# Side-chain chemistry at a nanobody interface with holo-[acyl-carrier-protein] synthase

A site built mostly from strands, with loops at its margins, poses a mixed chemical problem. Nonpolar side chains lie among serines, charged residues and backbone groups, so a binder must cover the nonpolar surface while compensating polar groups for the water they lose. Here the target is a bacterial holo-[acyl-carrier-protein] synthase, possibly a single domain of it, and the binder is a nanobody (VHH). All structures and effects on binding described here come from computational prediction, not from experiment.

Target sequence: MIKSGLSIVETKEIETLKPLEKFFTKSEIEESKRKIQSLAGKLAGKKSFLIAAGINNVDILNKIEIKKRSSGKPYIKINDFSIKKNLEEKCISISISHIEKFAVAFCLIYDKKETGIP

Starting nanobody: QVQLVESGGRLVQTGGSLRLSCAASGDTDSILVTGWFRQAPGKEREFVAAIAWIGGAPYYADSVAGRFTISRDNAKNTVALQMNSLKPEDTAIYYCAAISRGLGDIGFFYWGQGTQVTVSS

The two are predicted to dock like this:
């Protein structure tokens, strides 16, 4: 079974998020240098993951983190034990794009032996 | 490269319905997400709706939620936007958009040429 989530975040939304530490990890805030475009990408990525995972609790946004591989490809680090345990047999793919005042993110969650995924 | 061609825009009355279609061609196997944006005269382009290419849950802007429905036909490489209960503020050029697989953490973004929707009082 493949689950997906799509999130669109307007960059101005970041200006309303106070304190930032409720929505981002310290590492995410430092990496972004508090820039609204970068934070919007991370928020969109995390929201797309929550949608794909079927998680309705937004209070965990600072317990999940968007990180980058050396290639620049984003991935999600899950710091919450319960969520991490429930997804340990799944693959998680995330893509983040920016256009004008929006960040757009897409997340797929599927079984490790799933074939035919693009 | 992905090419997107919209169709279906026209004049409709307030309260009416309209269906937009977007045909994708080219490297369609690389597409992750398709959707619609719109731009009213004198305003910035705004998000309307989007759907994942595979396993698609739809996502809607608050202004259209409950009135618009996005759907995907993988066999025909098309995405459609069913617009119901149309209001004058829905008047805009509607653009089909796609995000494809790309290098690093940024996918490519493709746009169609747009189709005009006009909702009269």
């Amino acid at each position: 079974m493949i689950k997906s989530g799509l999130s669109i975040v307007e960059t101005k939304e970041i200006e309303t998020l106070k304190p930032l530490e409720k929505f981002f990890t310290k590492s995410e805030i430092e990496e972004s240098k508090r820039k609204i475009q970068s934070l919007a990408g991370k928020l969109a990525g995390k929201k797309s993951f929550l949608i794909a995972a079927g998680i309705n609790n937004v209070d965990i946004l600072n317990k999940i983190e968007i990180k980058k591989r050396s290639s620049g490809k984003p991935y999600i680090k899950i710091n919450d034990f319960s969520i991490k345990k429930n997804l340990e047999e799944k693959c998680i793919s995330i893509s983040i794009s920016h256009i004008e005042k929006f960040a757009v993110a897409f997340c797929l969650i599927y079984d490790k032996k799933e074939t035919g995924i693009p | 490269q992905v090419q997107l061609v919209e169709s279906g825009g026209r004049l409709v009355q307030t309260g009416g319905s309209l269906r937009l279609s977007c045909a994708a061609s080219g490297d369609t196997d690389s597409i992750l997400v398709t959707g619609w944006f719109r731009q009213a005269p004198g305003k910035e382009r705004e998000f309307v709706a989007a759907i994942a290419w595979i396993g698609g849950a739809p996502y809607y802007a608050d202004s259209v939620a409950g009135r618009f429905t996005i759907s995907r036909d993988n066999a025909k490489n098309t995405v459609a936007l069913q617009m119901n209960s149309l209001k004058p503020e829905d008047t805009a050029i509607y653009y089909c958009a796609a995000i494809s697989r790309g290098l690093g953490d940024i996918g490519f973004f493709y746009w169609g040429q747009g189709t005009q929707v006009t909702v009269s009082s």

Residues are numbered sequentially along each chain, without an antibody numbering scheme. Mutations are always in the binder. Each trial modifies the best design so far, called the incumbent, and is compared with it. The starting nanobody has no reliably predicted position on the target.

## The CDR3 loop

Trial 1 tests D105G in CDR3. If the binder takes on this mutation, its engagement with the target is expected to be about the same. Glycine removes a negative charge and frees the backbone, but neither version settles into a dependable pose, so there are no contacts to compare. The starting design remains the incumbent.

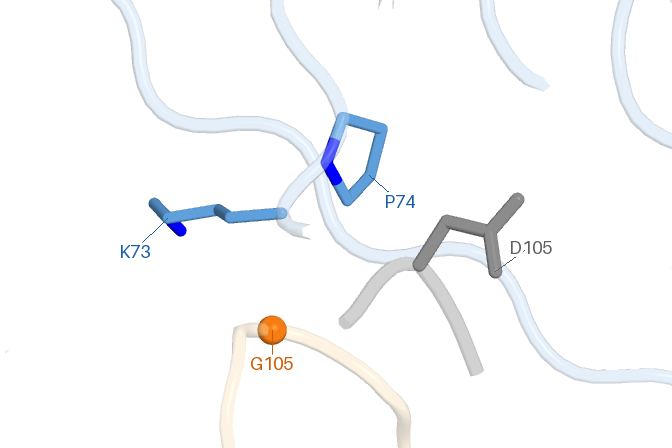
D105G near target K73 and P74, with the old binder laid onto the new pose; in close-ups the old side chain is gray, the new one orange and target residues blue. Here and below, any dashes link polar atoms that lie close in one sampled model; the discussion ignores those that don't recur across predictions.

Trial 2 combines D105N and F109W, both in CDR3. With this pair, the binder is predicted to grip the target better, and a defined pose emerges. N105 rests against target P74, while W109 lies on target I99 and V104 and hydrogen-bonds to S97 and the backbone of H98. Unlike phenylalanine, tryptophan carries a hydrogen-bond donor on its ring, which plausibly suits this mixed surface, although neither mutation is tested alone. Both enter the incumbent.

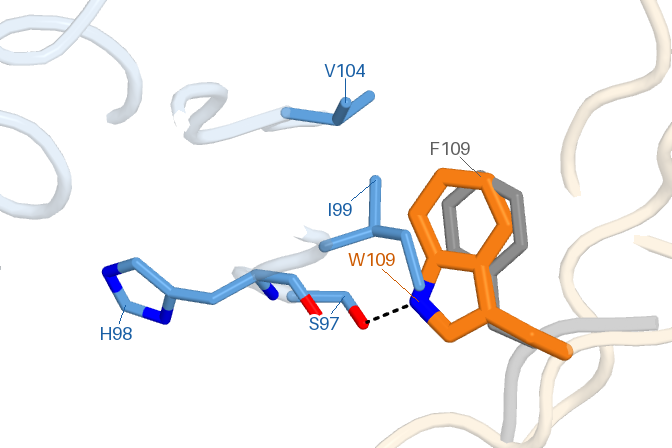
F109W with target S97, H98, I99 and V104.

## CDR2 and CDR3 at the target's strands and loops

Trial 3 introduces A57P in CDR2. This variant is predicted to bind less strongly. A57 only grazes target S4 and L6, yet with proline the complex loses its reliable pose. Proline restricts the backbone and lacks an amide hydrogen, so the cost may lie in the shape of the loop. The mutation is dropped.

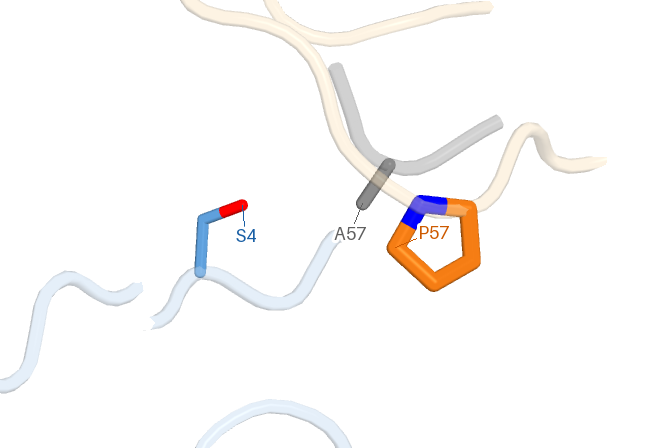
A57P beside target S4.

Trial 4 pairs A57S with N105D. If the binder adopts both, its modeled engagement is preserved. S57 turns alanine's glancing contact into hydrogen bonding with the side chain and backbone of target S4, and D105 sits against target P74 as asparagine did. The new bonding may merely repay the cost of stripping water from a hydroxyl group. The incumbent is kept.

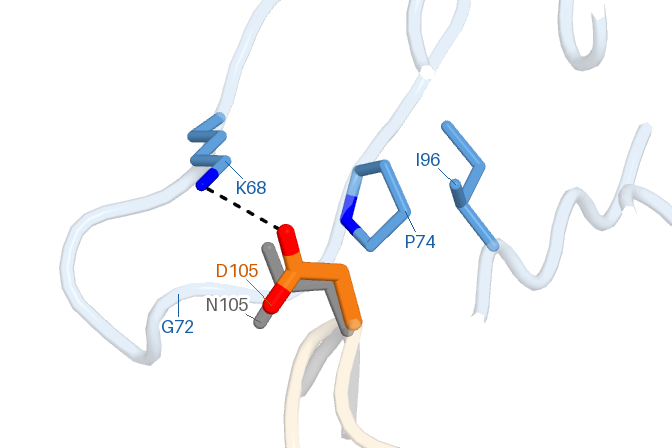
N105D among target K68, G72, P74 and I96.

Trial 5 makes A50Y in CDR2 and N105I in CDR3. With these mutations, the binder is expected to grip the target far worse. In the incumbent, A50 lightly brushes target L6 and I8, and N105 meets target P74; the variant has no dependable pose. One mutation adds considerable bulk and the other removes a polar group, and this trial cannot separate their effects. Neither is retained.

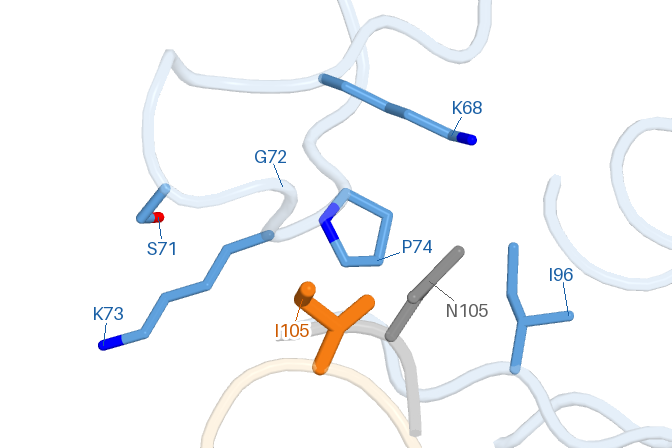
N105I among target K68, S71, G72, K73, P74 and I96.

Trial 6 tests I99M in CDR3. The variant is predicted to bind more strongly. The binder's isoleucine lay against target V104, whereas methionine lies against target S97. In the framework, F37 gains contact with target I99 and R45 with target E100, although W109 loses its hydrogen bond to the target's H98 backbone. A flexible, unbranched side chain may let the neighboring framework settle closer. M99 joins the incumbent.

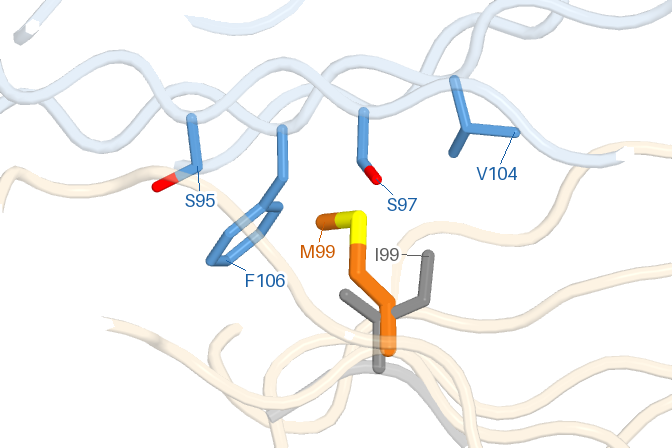
I99M with target S95, S97, V104 and F106.

## The binder's face toward the N-terminal strand and F106

Trial 7 introduces Y59G in CDR2. If the binder takes on this mutation, its engagement is expected to be impaired. Y59 spans target L6, S7 and I8 and hydrogen-bonds to the I8 backbone, while glycine keeps only a faint contact with L6. The salt bridge from binder R45 to target E100 also disappears. The ring appears to provide important cover for this strand, and the incumbent keeps it.

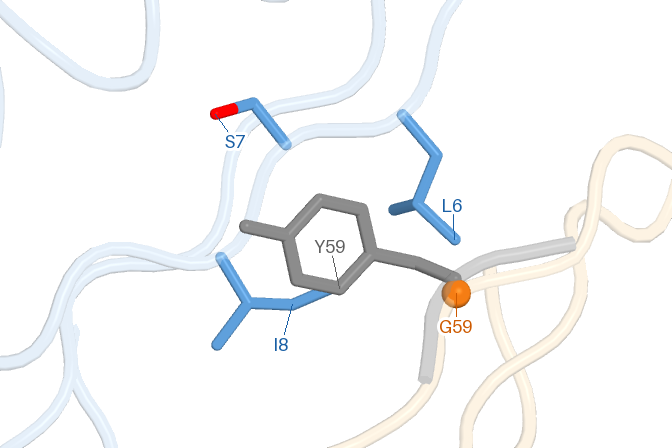
Y59G over target L6, S7 and I8.

Trial 8 combines L32Y in CDR1 with Y59D. With both, the binder is predicted to grip far worse. Y32 extends leucine's contact with target F106 to include S95 and P118. D59 still meets target L6 and I8 and bonds to the I8 backbone, but it loses S7, and binder N105 parts from target K73. A carboxylate against nonpolar residues could be costly, as could crowding at position 32. The pair is discarded without either being singled out.

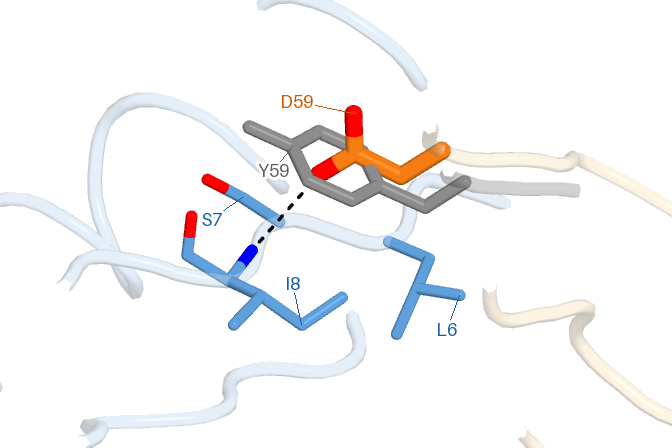
Y59D over target L6, S7 and I8.

Trial 9 tests A50Y alone. This variant is expected to bind much less strongly. Tyrosine presses on target L6 and I8, which alanine scarcely reached, but binder Y59 loses target L6 and S7, and binder I54 loses target L108. The new ring seems to gain its contacts by displacing its neighbors. It could also account for trial 5, leaving the effect of N105I unknown. A50 stays.

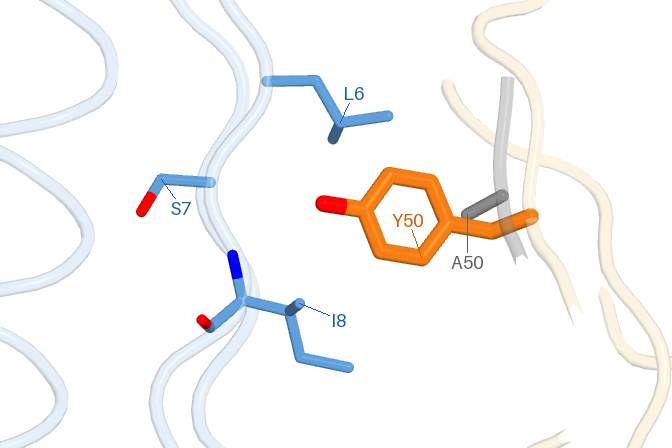
A50Y beside target L6, S7 and I8.

Trial 10 pairs A52T in CDR2 with N105R. If the binder acquires both, its computed engagement is severely impaired. In the incumbent, A52 sits against target F106, while N105 contacts target K73 and hydrogen-bonds to S93. The variant has no reliable pose. Threonine may crowd F106 and arginine may be repelled by K73, but the pair cannot distinguish these explanations. Neither is carried forward.

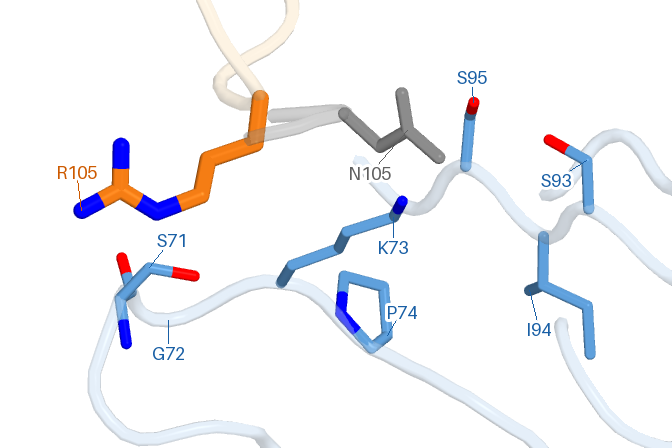
N105R near target S71, G72, K73, P74, S93, I94 and S95, with the variant laid onto the earlier design's pose.

Trial 11 isolates A52T. With this mutation, the binder is expected to grip far worse, again without a settled pose. The space against target F106 apparently fits a methyl group but not a branched, hydroxyl-bearing side chain. A52T is therefore enough to explain trial 10, which says little about arginine at 105. The incumbent is unchanged.

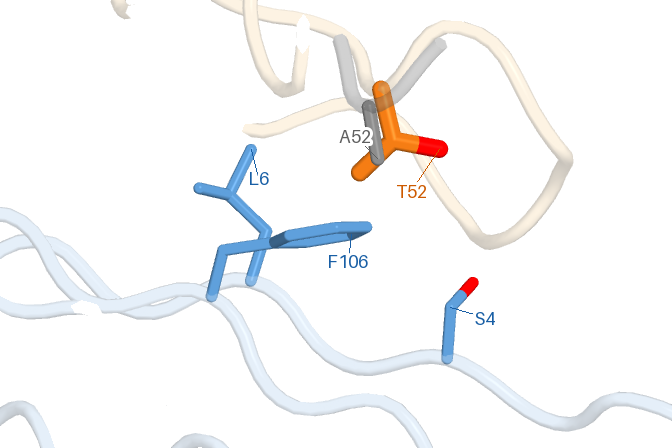
A52T with target S4, L6 and F106.

## The three CDRs across the strands

Trial 12 introduces G107N in CDR3. The variant is predicted to bind more strongly. Glycine hydrogen-bonded to target S97 through its backbone; asparagine lies against S97 and bonds to the backbone of target I96. Binder W109 regains its bond to the target's H98 backbone, while binder F37 loses target I99 and the I54 backbone loses its bond to target S4. An amide is well suited to pairing with exposed strand backbone, which may outweigh these losses. N107 enters the incumbent.

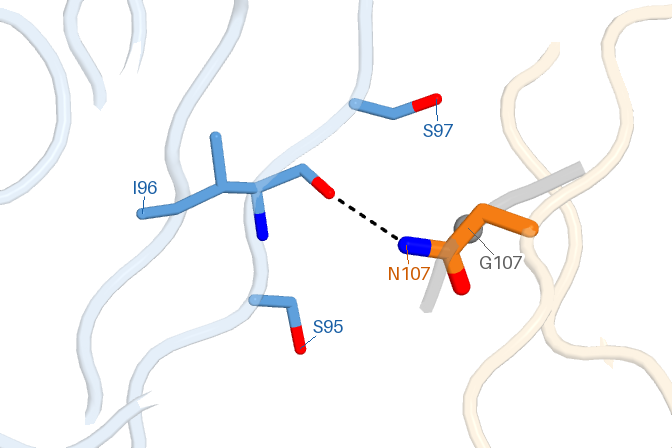
G107N along target S95, I96 and S97.

Trial 13 applies A57P to this incumbent. If the binder takes it on, engagement is expected to be greatly impaired. Alanine now fits against target S4 and G5, whereas proline only skims target S4, L6 and I51. Binder I54 shifts from target L108 to F106 and binder F37 regains target I99, but the R45 salt bridge to target E100 breaks. Together with trial 3, this suggests that proline distorts how CDR2 is seated. It is again dropped.

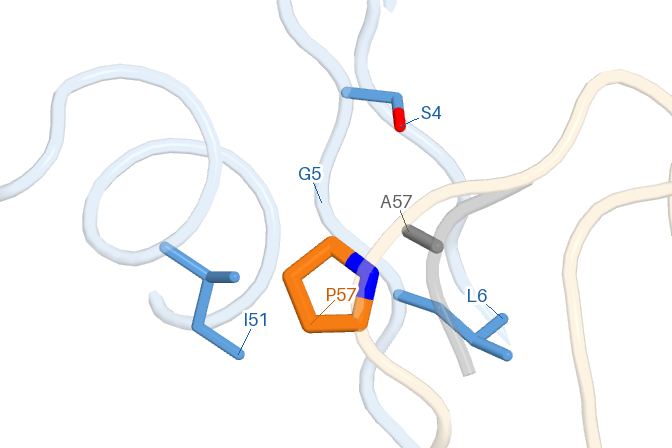
A57P with target S4, G5, L6 and I51.

Trial 14 combines L32S in CDR1 with G55V in CDR2. With these mutations, the binder is predicted to grip far worse. Serine gives up leucine's light contact with target S95 and F106. Valine leans on target S4, which glycine hardly reached, but binder A57 loses S4 and binder I54 loses target L108, although F37 recovers target I99. Valine may disturb a turn that needs glycine, or the missing leucine may matter more. Neither mutation is kept.

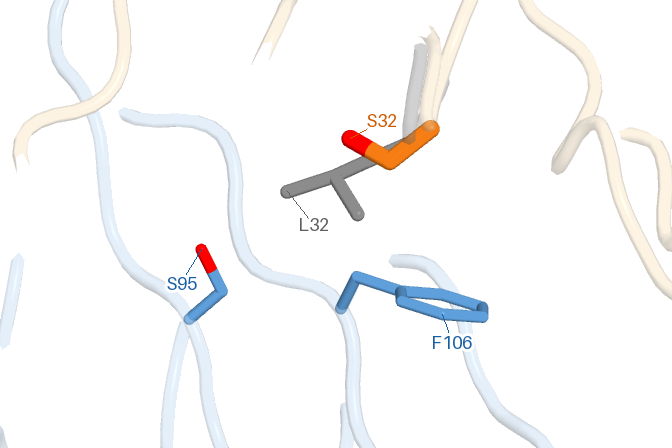
L32S near target S95 and F106.

## CDR3 and the region around K73

Trial 15 tests R101S in CDR3. This variant is expected to bind about as strongly as the incumbent. Arginine hydrogen-bonds to target S95 but sits near the like charge of target K73, whereas serine makes no lasting contact. The lost bond and the relieved repulsion may roughly cancel. R101 remains.

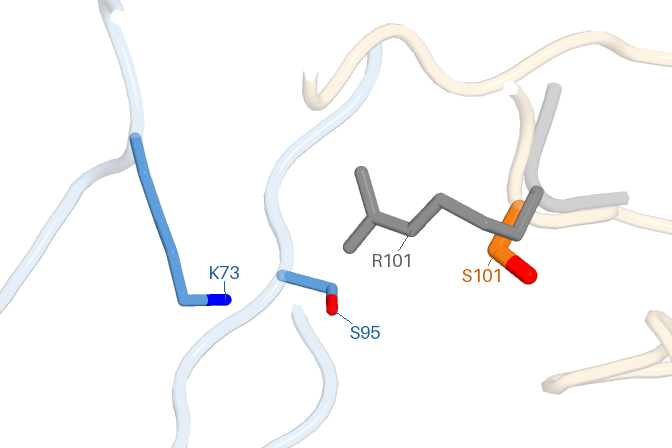
R101S near target K73 and S95.

Trial 16 pairs A97F with R101L, both in CDR3. If the binder adopts them, its modeled engagement is weakened. Neither new side chain holds a steady contact, so alanine's slight touch on target I99 and arginine's bond to target S95 both vanish. Binder I54, M99 and W109 gain contacts with target S4, V104 and S97, respectively, while A57 loses target S4 and W109 its bond to the H98 backbone. Since serine is tolerated at 101, the bulk of F97 is a reasonable suspect, though leucine is not cleared. The incumbent stands.

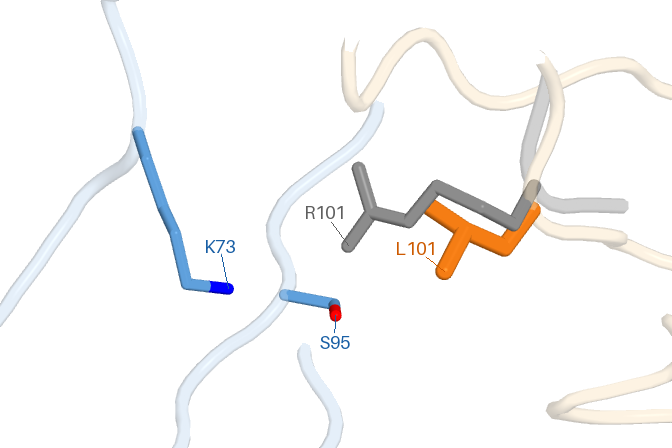
R101L near target K73 and S95.

Trial 17 combines W53R in CDR2 with N105E. With both, the binder is predicted to grip the target better. W53 had no steady partner, and arginine just reaches target P118. E105 gives up asparagine's hydrogen bonding to target S71 but lies along S71, G72 and K73. Binder F37 regains target I99, while W109 loses its bond to the H98 backbone. Glutamate may complement the positive charge of K73, but no salt bridge is seen, and the contacts do not clearly explain the gain or assign it to either mutation. Both are carried forward.

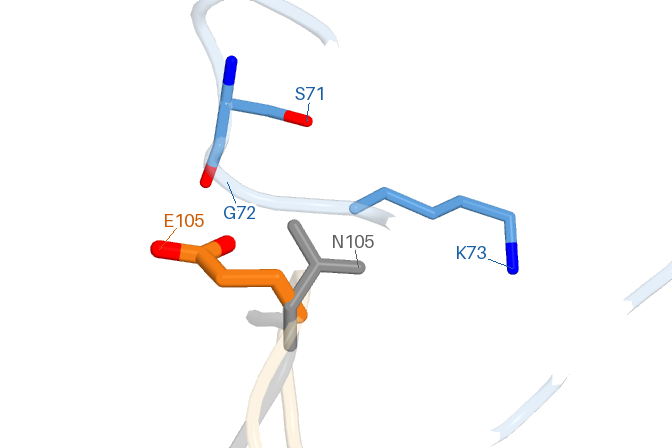
N105E beside target S71, G72 and K73.

## The assembled interface

The best design overall is that of trial 17, which differs from the start by W53R, I99M, D105E, G107N and F109W. It has a confidently modeled interface and is predicted to bind far better than the starting nanobody.

Final nanobody: QVQLVESGGRLVQTGGSLRLSCAASGDTDSILVTGWFRQAPGKEREFVAAIARIGGAPYYADSVAGRFTISRDNAKNTVALQMNSLKPEDTAIYYCAAMSRGLGEINFWYWGQGTQVTVSS

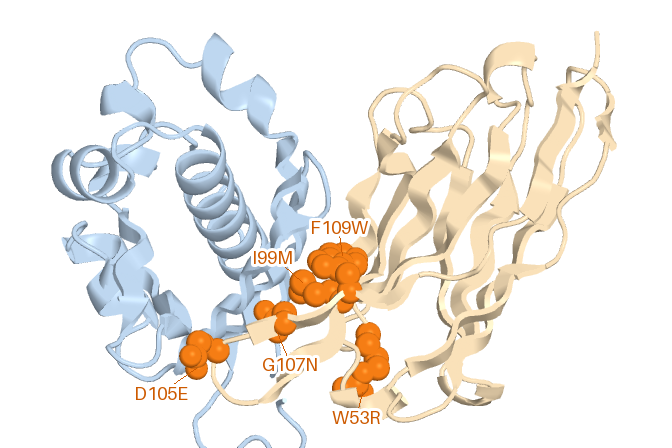
The whole final complex, with the target pale blue, the binder pale orange and the side chains that differ from the start as orange spheres.

The predictions favor broad nonpolar cover of the target's strands, with polar groups placed where they can pair. In CDR2, aromatic Y59 covers target L6 to I8 and bonds to the strand backbone. In CDR3, W109 covers target I99 and V104 and bonds to S97, flexible M99 lies against target S97, and the amide-bearing N107 bonds to the target's I96 backbone. Position 105 accommodates polar or acidic side chains beside target S71 to K73, while position 101 tolerates serine as well as arginine.

Other binder residues complete the modeled interface, though their individual contributions are not isolated. L32 and I54 reach target P118, I54 also meets L108, and V33 covers target L6 and F106. Framework F37, F47 and W111 together cover target I8, I99 and F102, while E44 and R45 form salt bridges with target K101 and E100, respectively.

The predictions also favor small side chains where CDR2 lies close to the target: alanine at 50 and 52, and alanine or possibly serine at 57. They argue against a large ring at 50, threonine at 52, proline at 57 and removal of the ring at 59. Added bulk at 32, 55 or 97 is suspect, but only on the evidence of paired mutations. On this surface, a new contact appears to be of little value if it pushes established neighbors off the target.